Mutating a nanobody against a death-on-curing family toxin

A binder at this site has to accommodate acidic side chains, which are costly to take out of water without a polar partner, alongside leucines and aromatic rings that suit nonpolar company. The mostly helical surface belongs to a death-on-curing family toxin from a type II toxin-antitoxin system of Lactobacillaceae. The binder is a 126-residue nanobody.

Target sequence: MDLNYILNSPLDQNTTEEANAQQTNEILDLLYKTVQPKLAGRGKTVYKIKDDKIQLQTEADKINIQINKREMDFLSVEDIIELNKEAQSLFEEEGIYGVAGLKDRGIVETAVNNIGKNSVVFGQDQFPTVSRKAAHLWFKLARYQAFNNGNKRTGLLATLNFLENNSYHVQYEELNLDKNYFYAVSKKIANDEWNEKDIQNFILKVCKLNLKEVHHD

Starting nanobody: EVQLVESGGGLVQAGDSLRLSCTASGRTLSVYDVAWFRQAPGKEREFVSVIRVRSGRTDYADSVRGRFSISADSAKNTVYLQMNSLKPEDTAVYYCAVGPISLLGLGTGESDYIHWGQGTQVTVSS

Computed backbone of the complex, before any changes:
Amino acid sequence: MDLNYILNSPLDQNTTEEANAQQTNEILDLLYKTVQPKLAGRGKTVYKIKDDKIQLQTEADKINIQINKREMDFLSVEDIIELNKEAQSLFEEEGIYGVAGLKDRGIVETAVNNIGKNSVVFGQDQFPTVSRKAAHLWFKLARYQAFNNGNKRTGLLATLNFLENNSYHVQYEELNLDKNYFYAVSKKIANDEWNEKDIQNFILKVCKLNLKEVHHD
Amino acid sequence: EVQLVESGGGLVQAGDSLRLSCTASGRTLSVYDVAWFRQAPGKEREFVSVIRVRSGRTDYADSVRGRFSISADSAKNTVYLQMNSLKPEDTAVYYCAVGPISLLGLGTGESDYIHWGQGTQVTVSS
């Protein structure tokens, strides 16, 4: 009858009110998408928001969500370098010197700083939501040559880590997707076939929120 | 290059608890999934538990759910498996394994992991 969940919702403490409002709206849209399959039938859905709690109610079901605000989790430059070490061995790329794989640290620094500490330019966050930040991160790492090898795979892994660290989860089972599909997307990004908006739209299409179920009363 | 060292195994009686540790050197675990697998004599190695170290997200095999708890201490580069209410059927060599984030969720198959420890023996007597 009652379903109870916790959402660890990312909040960027170093951005604008407008960007935080956009992030909140993105969370609400994804939340509806996440919980809709858990609802029986097609009832009216009523949203009630009070004191960091969201209640969704139909004729048959009641879903209660406790919103826990968490600082948005950003990958460091060193995290991305570490991911490159694994990208080469896991995805059967040509063997290269893993420790000496970094070619241009500046590309990694720019990607990390643009979505994080340098995202606000003239009072406007250029990357206001997790999905927009993830799109920029993937774009920069997959398209440019920060590493001698594994750039497309590193971009993918970094993006998946960033999403997962911020309560976003890719719906691969529900969408019958596999790693070859995501690598093909990374290749489209690297070949300039997808811009950052295309990447953001893809992320929003394939993601849901990672909710933690709690004990029923 | 990555070295994984399990510890904490031993001989215990049914109903007892043990805590296994898996400490990594050579790489930081912060962007990886870490899993425990176990292999009983004459059986194939099976999944026990996994943690995505950075997020704290976990999963468990049905046979241990509710009895075992996996956790991580990123500062010590260590993952723990707390095993409560141990049964004789939990007797096995326990291995920790490290791999990147699986695209299909938390990975429960051996092929999702690339770096493996040497194992630690857990024996539960009746």
């Amino acid at each position: 009858m009652d379903l109870n969940y916790i959402l660890n919702s990312p909040l960027d403490q170093n951005t604008t009110e407008e960007a935080n409002a956009q992030q909140t709206n993105e969370i609400l849209d994804l939340l509806y998408k996440t919980v809709q399959p858990k609802l029986a039938g097609r009832g009216k859905t009523v949203y009630k928001i009070k004191d960091d709690k969201i209640q969704l109610q139909t004729e048959a079901d009641k879903i209660n969500i406790q919103i826990n605000k968490r600082e948005m989790d950003f990958l460091s430059v060193e995290d991305i370098i570490e991911l490159n070490k694994e990208a080469q061995s896991l995805f059967e790329e040509e063997g290269i010197y893993g420790v000496a794989g970094l070619k241009d640290r500046g590309i990694v620094e720019t990607a990390v700083n643009n979505i994080g500490k340098n995202s606000v330019v003239f009072g406007q966050d250029q990357f206001p939501t997790v999905s927009r930040k993830a799109a920029h991160l993937w774009f920069k790492l997959a398209r440019y040559q920060a590493f001698n090898n594994g750039n497309k795979r590193t971009g993918l892994l970094a993006t998946l880590n960033f999403l997962e660290n911020n309560s976003y989860h890719v719906q691969y089972e529900e969408l019958n997707l596999d790693k070859n599909y995501f690598y093909a997307v990374s290749k489209k990004i690297a070949n300039d076939e997808w811009n950052e908006k295309d990447i953001q739209n893809f992320i929003l299409k394939v993601c849901k929120l990672n909710l933690k179920e709690v004990h029923h009363d | 290059e990555v070295q994984l060292v399990e510890s904490g195994g031993g001989l215990v009686q049914a109903g007892d608890s043990l805590r296994l540790s898996c400490t990594a050197s050579g790489r930081t675990l912060s962007v990886y999934d870490v899993a425990w697998f176990r292999q009983a004599p004459g059986k194939e190695r099976e999944f026990v538990s996994v943690i995505r170290v950075r997020s704290g997200r976990t999963d468990y095999a049905d046979s241990v759910r509710g009895r075992f708890s996996i956790s991580a201490d990123s500062a010590k580069n260590t993952v723990y498996l707390q095993m409560n209410s141990l049964k004789p059927e939990d007797t096995a060599v326990y291995y920790c394994a490290v791999g990147p984030i699986s695209l299909l969720g938390l990975g429960t198959g051996e092929s999702d992991y690339i770096h493996w420890g040497q194992g630690t023996q857990v024996t539960v007597s009746s």

All structures and binding effects described here come from computational prediction, not from laboratory measurement. Numbering is sequential along each chain and follows no antibody scheme. Every mutation is in the binder, and each round starts from the parent sequence, the best design so far.

Round 1 is V31->F in CDR1, where the valine rests against target D79, E82 and L83. With this mutation in place, the binder is predicted to underperform the parent sequence, which stays. The phenylalanine cannot be placed reliably, so crowding by the larger ring is only a guess.

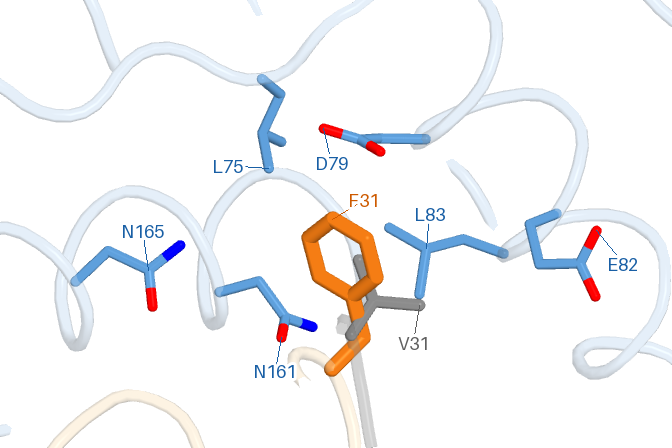
V31->F, with the old side chain in gray, the new one in orange and target residues, including D79, E82 and L83, in blue. The close-ups each come from a single predicted structure, whose polar contacts are dashed; a bond that most other predictions lack is treated as absent in the text.

Round 2 is L104->Y in CDR3, at a leucine lying against target Y172. The mutant is expected to bind no differently and is not kept. The tyrosine meets the same partner, and binder L103 now reaches it too. Either side chain apparently serves beside this ring.

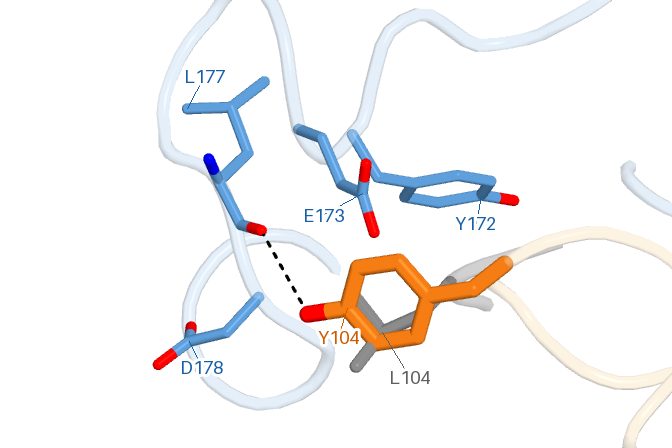
L104->Y with target Y172, E173, L177 and D178.

Round 3 is Y32->M + I101->E + L104->I. Binder Y32 hydrogen-bonds to target E82 and leans on E86, while I101 touches target N161 and L104 touches target Y172. In the computed complex, the variant binds less favorably than the parent sequence and is dropped. No dependable geometry emerges. Losing a hydrogen bond or adding a carboxylate near an acidic surface could each be costly.

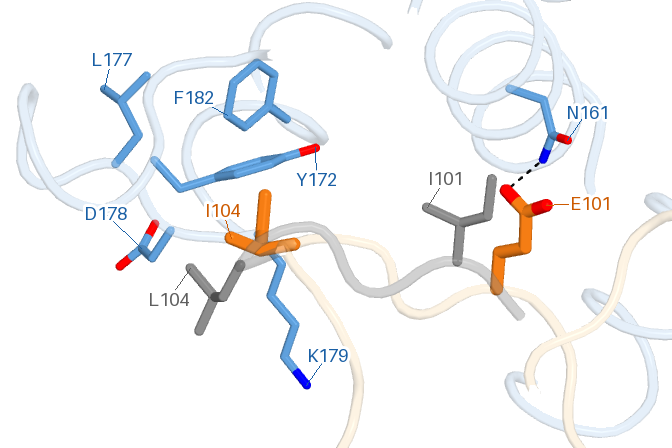
L104->I and I101->E with target N161, Y172, K179 and F182.

Round 4 is R57->Y + G105->V + H115->S. Binder R57 forms a salt bridge with target E164, the G105 backbone hydrogen-bonds to target Y172, and H115 hydrogen-bonds to target E86. Predicted binding is impaired, and the parent sequence stands. The new arrangement is uncertain, and any of the altered polar contacts might be responsible.

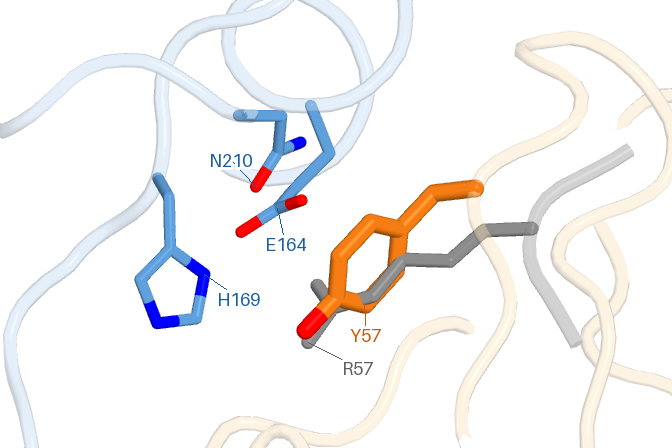
R57->Y with target E164, H169 and N210.

Round 5 is R57->S alone, at the CDR2 arginine paired with target E164. The modeled complex suggests essentially no change in binding, so the arginine stays. Serine finds no lasting partner. The salt bridge thus seems dispensable here, and its loss alone probably does not explain round 4.

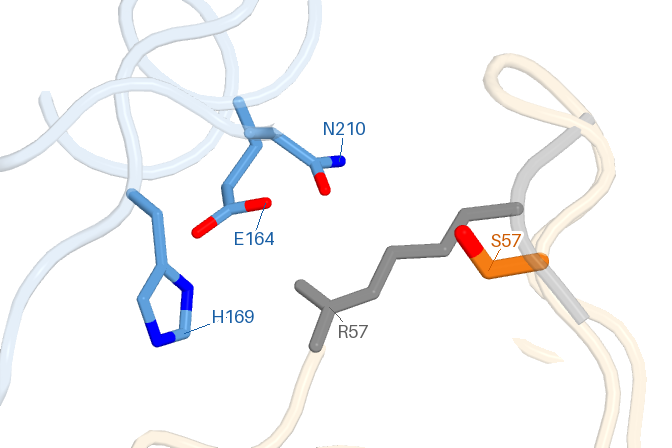
R57->S with target E164, H169 and N210.

Round 6 is I101->F, at the CDR3 isoleucine touching target N161. Versus the parent sequence, the variant is predicted to be about as good a binder, and it is not adopted. The ring spreads across target L160, N161 and E164, while binder R27 leaves target K85. Covering polar groups with a nonpolar ring may bring little reward.

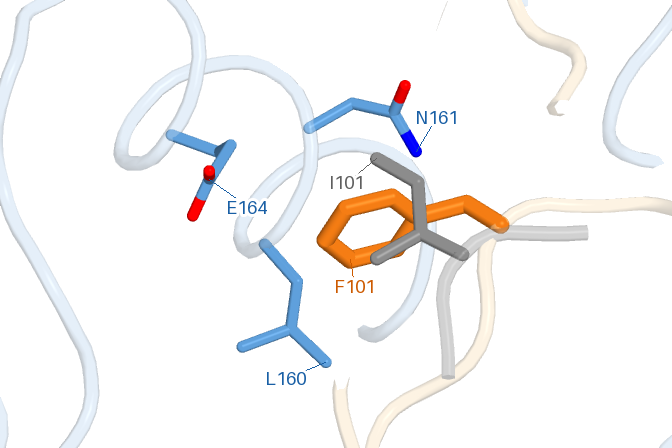
I101->F with target L160, N161 and E164.

Round 7 is V31->I + L103->F + G109->R. Binder V31 sits against target D79, E82 and L83, L103 meets target L160, K179 and F182, and G109 has no regular partner. With these mutations, the binder is predicted to outperform the parent sequence and replaces it. I31 keeps the same neighbors, F103 lies against target F91, L156, L160 and K179, and R109 remains unengaged. Binder S30 loses its hydrogen bond to target D79, and binder P100 leaves target L90. Fuller nonpolar packing or added positive charge could help, but the effects cannot be separated.

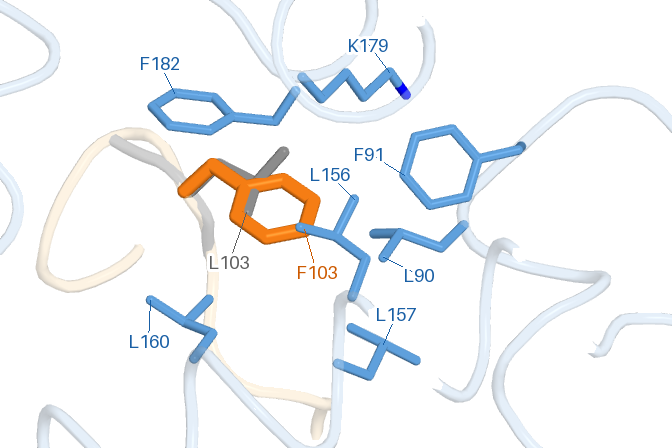
L103->F with target F91, L156, L160, K179 and F182.

Round 8 is D33->Y, at a CDR1 aspartate with no persistent target contact. The mutation is computed to make the nanobody bind far better, giving a new parent sequence. Y33 hydrogen-bonds to target E164. Binder R52 trades its salt bridge with that glutamate for hydrogen bonds to target N161 and N165, and the binder P100 backbone also bonds to N161. Binder F103 slips off target L156. The gain plausibly comes from removing a negative charge near the glutamate and reorganizing the surrounding hydrogen bonds.

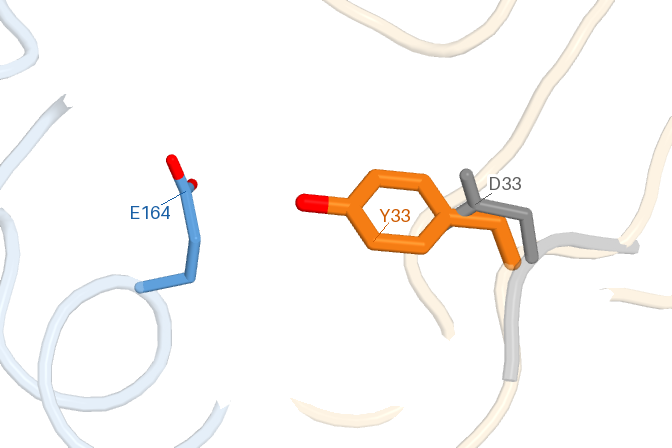
D33->Y with target E164.

Round 9 is I101->V + L104->Y + T108->S, all in CDR3. By now I101 rests on target L157 and L160, L104 rests on target E173, and T108 holds no stable contact. In the modeled complex, the variant binds more favorably and becomes the parent sequence. V101 retains the leucines, Y104 only grazes target E173, and S108 stays free. A close approach of like charges between binder R27 and target K85 eases, but the contacts offer no clear explanation.

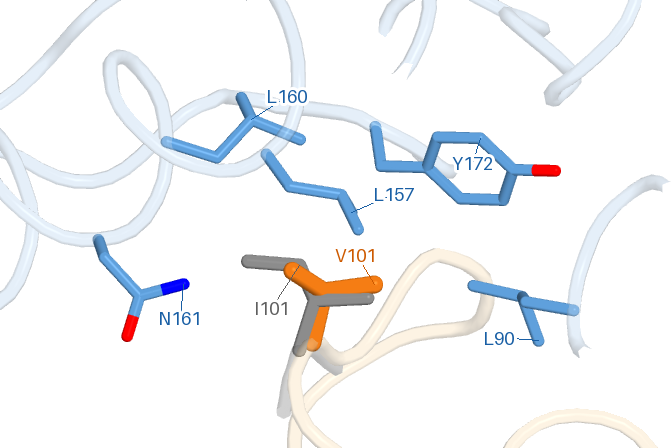
I101->V with target L157, L160 and N161.

Round 10 is Y32->F + V101->P + G105->L. Binder Y32 now hydrogen-bonds to target E86, V101 covers target L157 and L160, and G105 brushes target E173. Predicted binding is severely impaired, and the set is discarded. F32 touches target E82 and E86 without a hydroxyl to offer, P101 shifts to target L83 and E86, and L105 meets target Y172. Among other losses, the binder P100 backbone releases target N161. A second consecutive proline and the loss of a flexible glycine may distort CDR3, though the missing hydroxyl could also matter.

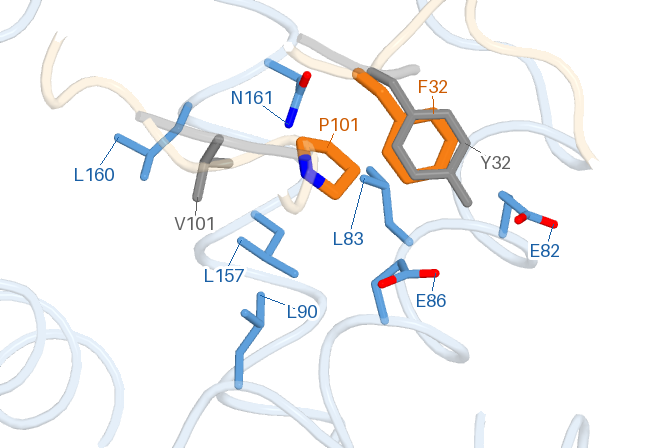
V101->P and Y32->F with target E82, L83, E86, L157 and L160.

Round 11 is I114->P, at a CDR3 isoleucine spanning target E86, S89 and L90. The modeled complex suggests that binding hardly changes, and the parent sequence is retained. Proline touches only target S89, while binder Y32 and R57 gain hydrogen bonds to target E82 and H169, respectively. These may offset the lost packing.

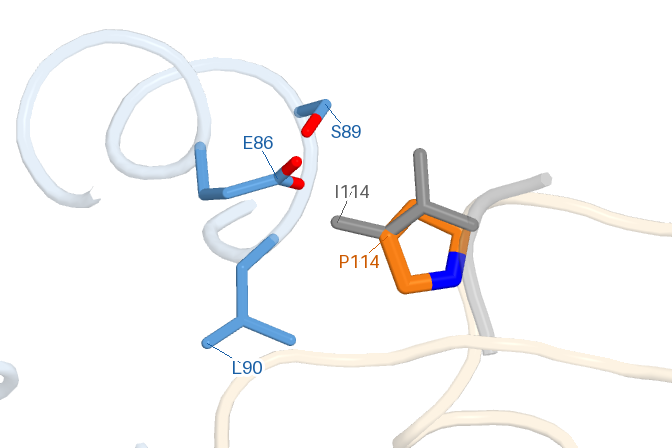
I114->P with target E86, S89 and L90.

Round 12 is R52->L + P100->L + Y104->F. Binder R52 hydrogen-bonds to target N161 and N165, P100 touches target E86 and bonds through its backbone to N161, and Y104 skims target E173. Versus the parent sequence, the variant is predicted to be the weaker binder and is set aside. L52 lies against target E164, L100 against target E86, L90 and L157, and F104 against target Y172 and E173. The added nonpolar contact may not repay the loss of the arginine's hydrogen bonds.

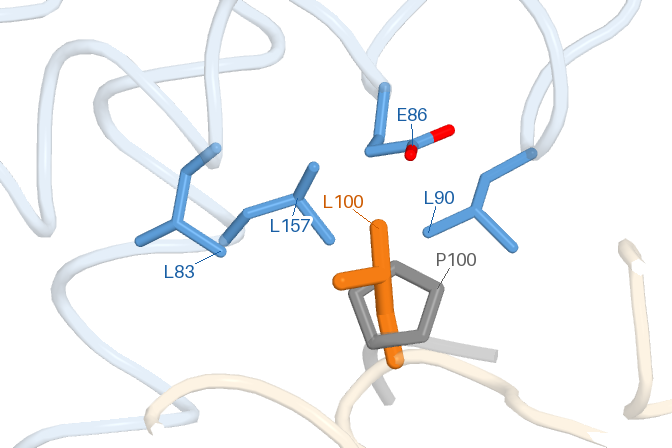
P100->L with target L83, E86, L90 and L157.

Round 13 is S55->T, at a CDR2 serine with no consistent target partner. With threonine in place, the binder is predicted to outperform the parent sequence, and the mutation is carried forward. T55 settles against target N165, so the extra methyl group probably fills a small gap. The gain comes even though the like charges of binder R27 and target K85 draw close again.

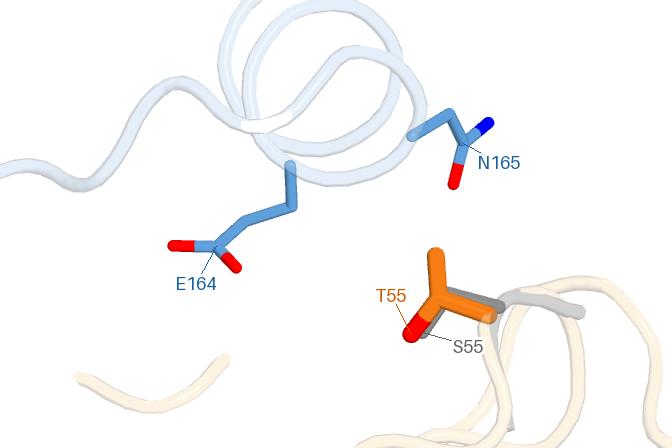
S55->T with target E164 and N165.

Round 14 is I31->T, where the isoleucine contacts target D79, E82 and L83. The mutation is expected to make the nanobody bind worse, so isoleucine stays. Threonine reaches only target D79. A smaller, more polar side chain seems unable to cover the leucine and the glutamate's carbon stem.

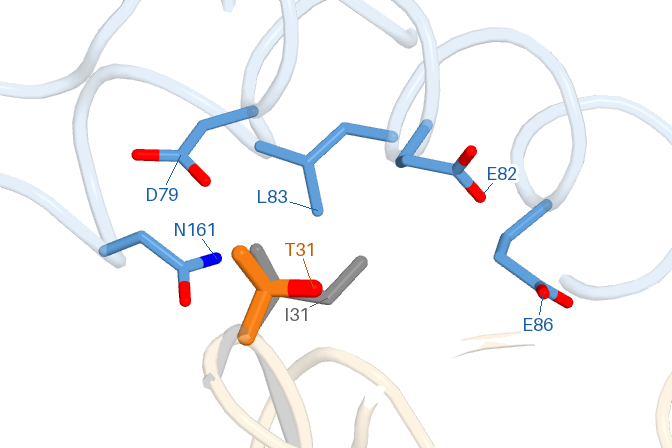
I31->T with target D79, E82 and L83.

Round 15 is Y32->V + R52->Q + F103->W. Binder Y32 hydrogen-bonds to target E86, R52 bonds to target N161 and N165, and F103 lies among target L160, Y172 and K179. In the computed complex, the variant binds less favorably than the parent sequence and is dropped. V32 loses hold of the target and Q52 bonds only to target N165, while W103 adds target F91 and F182. The lost hydrogen bonds may outweigh the broader packing, but tryptophan's own effect is unknown.

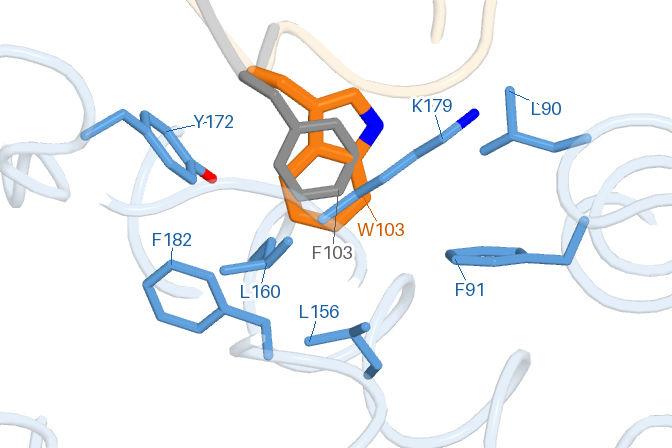
F103->W with target F91, L160, Y172, K179 and F182.

Round 16 is I31->V + R57->P + I114->L. Binder I31 touches target D79, E82 and L83, R57 pairs with target E164 and hydrogen-bonds to N210, and I114 rests on target S89 and L90. Modeled binding is impaired, leaving the parent sequence in place. V31 and L114 keep the old partners, with L114 adding target E86, but P57 disengages and binder Y33 loses its bond to target E164. Proline may disturb CDR2 and the polar network beside it, although it is not tested alone.

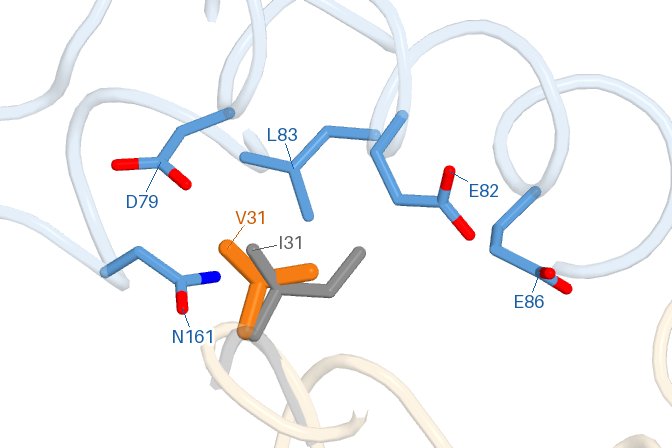
I31->V with target D79, E82 and L83.

Round 17 is S102->G, at a CDR3 serine in glancing contact with target Y172. The modeled complex suggests no real change in binding, and the serine is kept. Glycine makes the same faint contact, so the side chain probably contributes little.

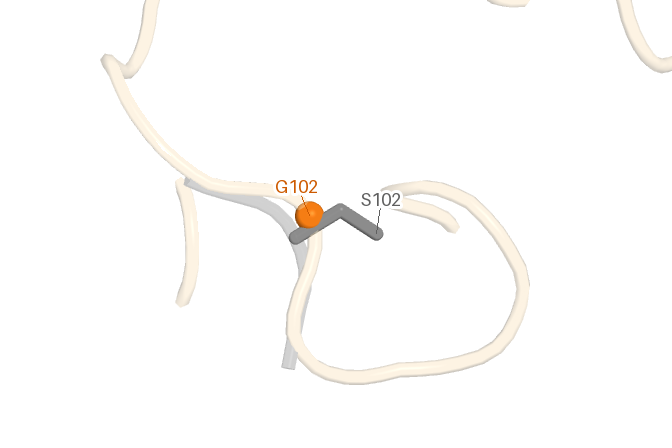
S102->G, with no target residue near enough to be drawn.

The best design is the parent sequence from round 13, which is predicted to bind far better than the starting nanobody and has a confidently modeled interface. It carries V31->I + D33->Y + S55->T + I101->V + L103->F + L104->Y + T108->S + G109->R.

Final sequence: EVQLVESGGGLVQAGDSLRLSCTASGRTLSIYYVAWFRQAPGKEREFVSVIRVRTGRTDYADSVRGRFSISADSAKNTVYLQMNSLKPEDTAVYYCAVGPVSFYGLGSRESDYIHWGQGTQVTVSS

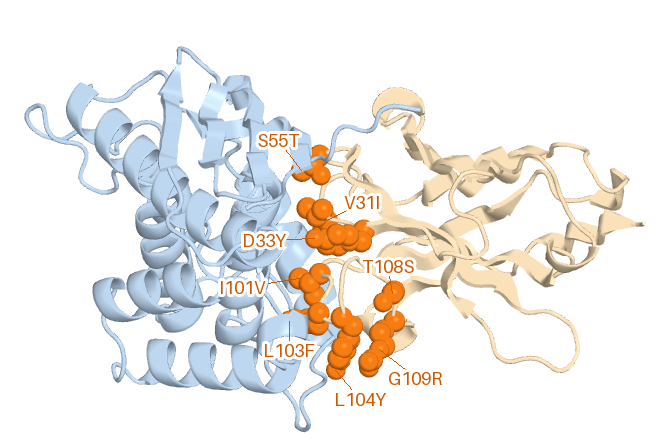
The whole final complex, with the target in pale blue, the binder in pale orange and side chains that differ from the start as orange spheres.

The predictions favor a binder that supplies hydrogen bonds and close packing around target N161, E164 and N165. The clearest evidence is for tyrosine in place of aspartate at binder position 33 and threonine at 55, with R52 donating hydrogen bonds alongside them. Binder position 31 is best served by a medium aliphatic side chain, since both phenylalanine and threonine lower predicted binding. Binder R27, Y32, R54 and H115 partner the site's acidic residues, though none is tested alone.

Over target L157, L160 and Y172, the favored design places binder V101 and F103, a compact aliphatic residue and an aromatic ring, each introduced with other mutations. Binder positions 57, 102, 104 and 114 tolerate the single substitutions tried. The predictions disfavor combinations that strip hydrogen-bonding groups from binder positions 32 or 52, put glutamate at 101, or put proline at 57 or 101. Extra nonpolar contact is not enough by itself, and it appears most useful when the polar network stays intact.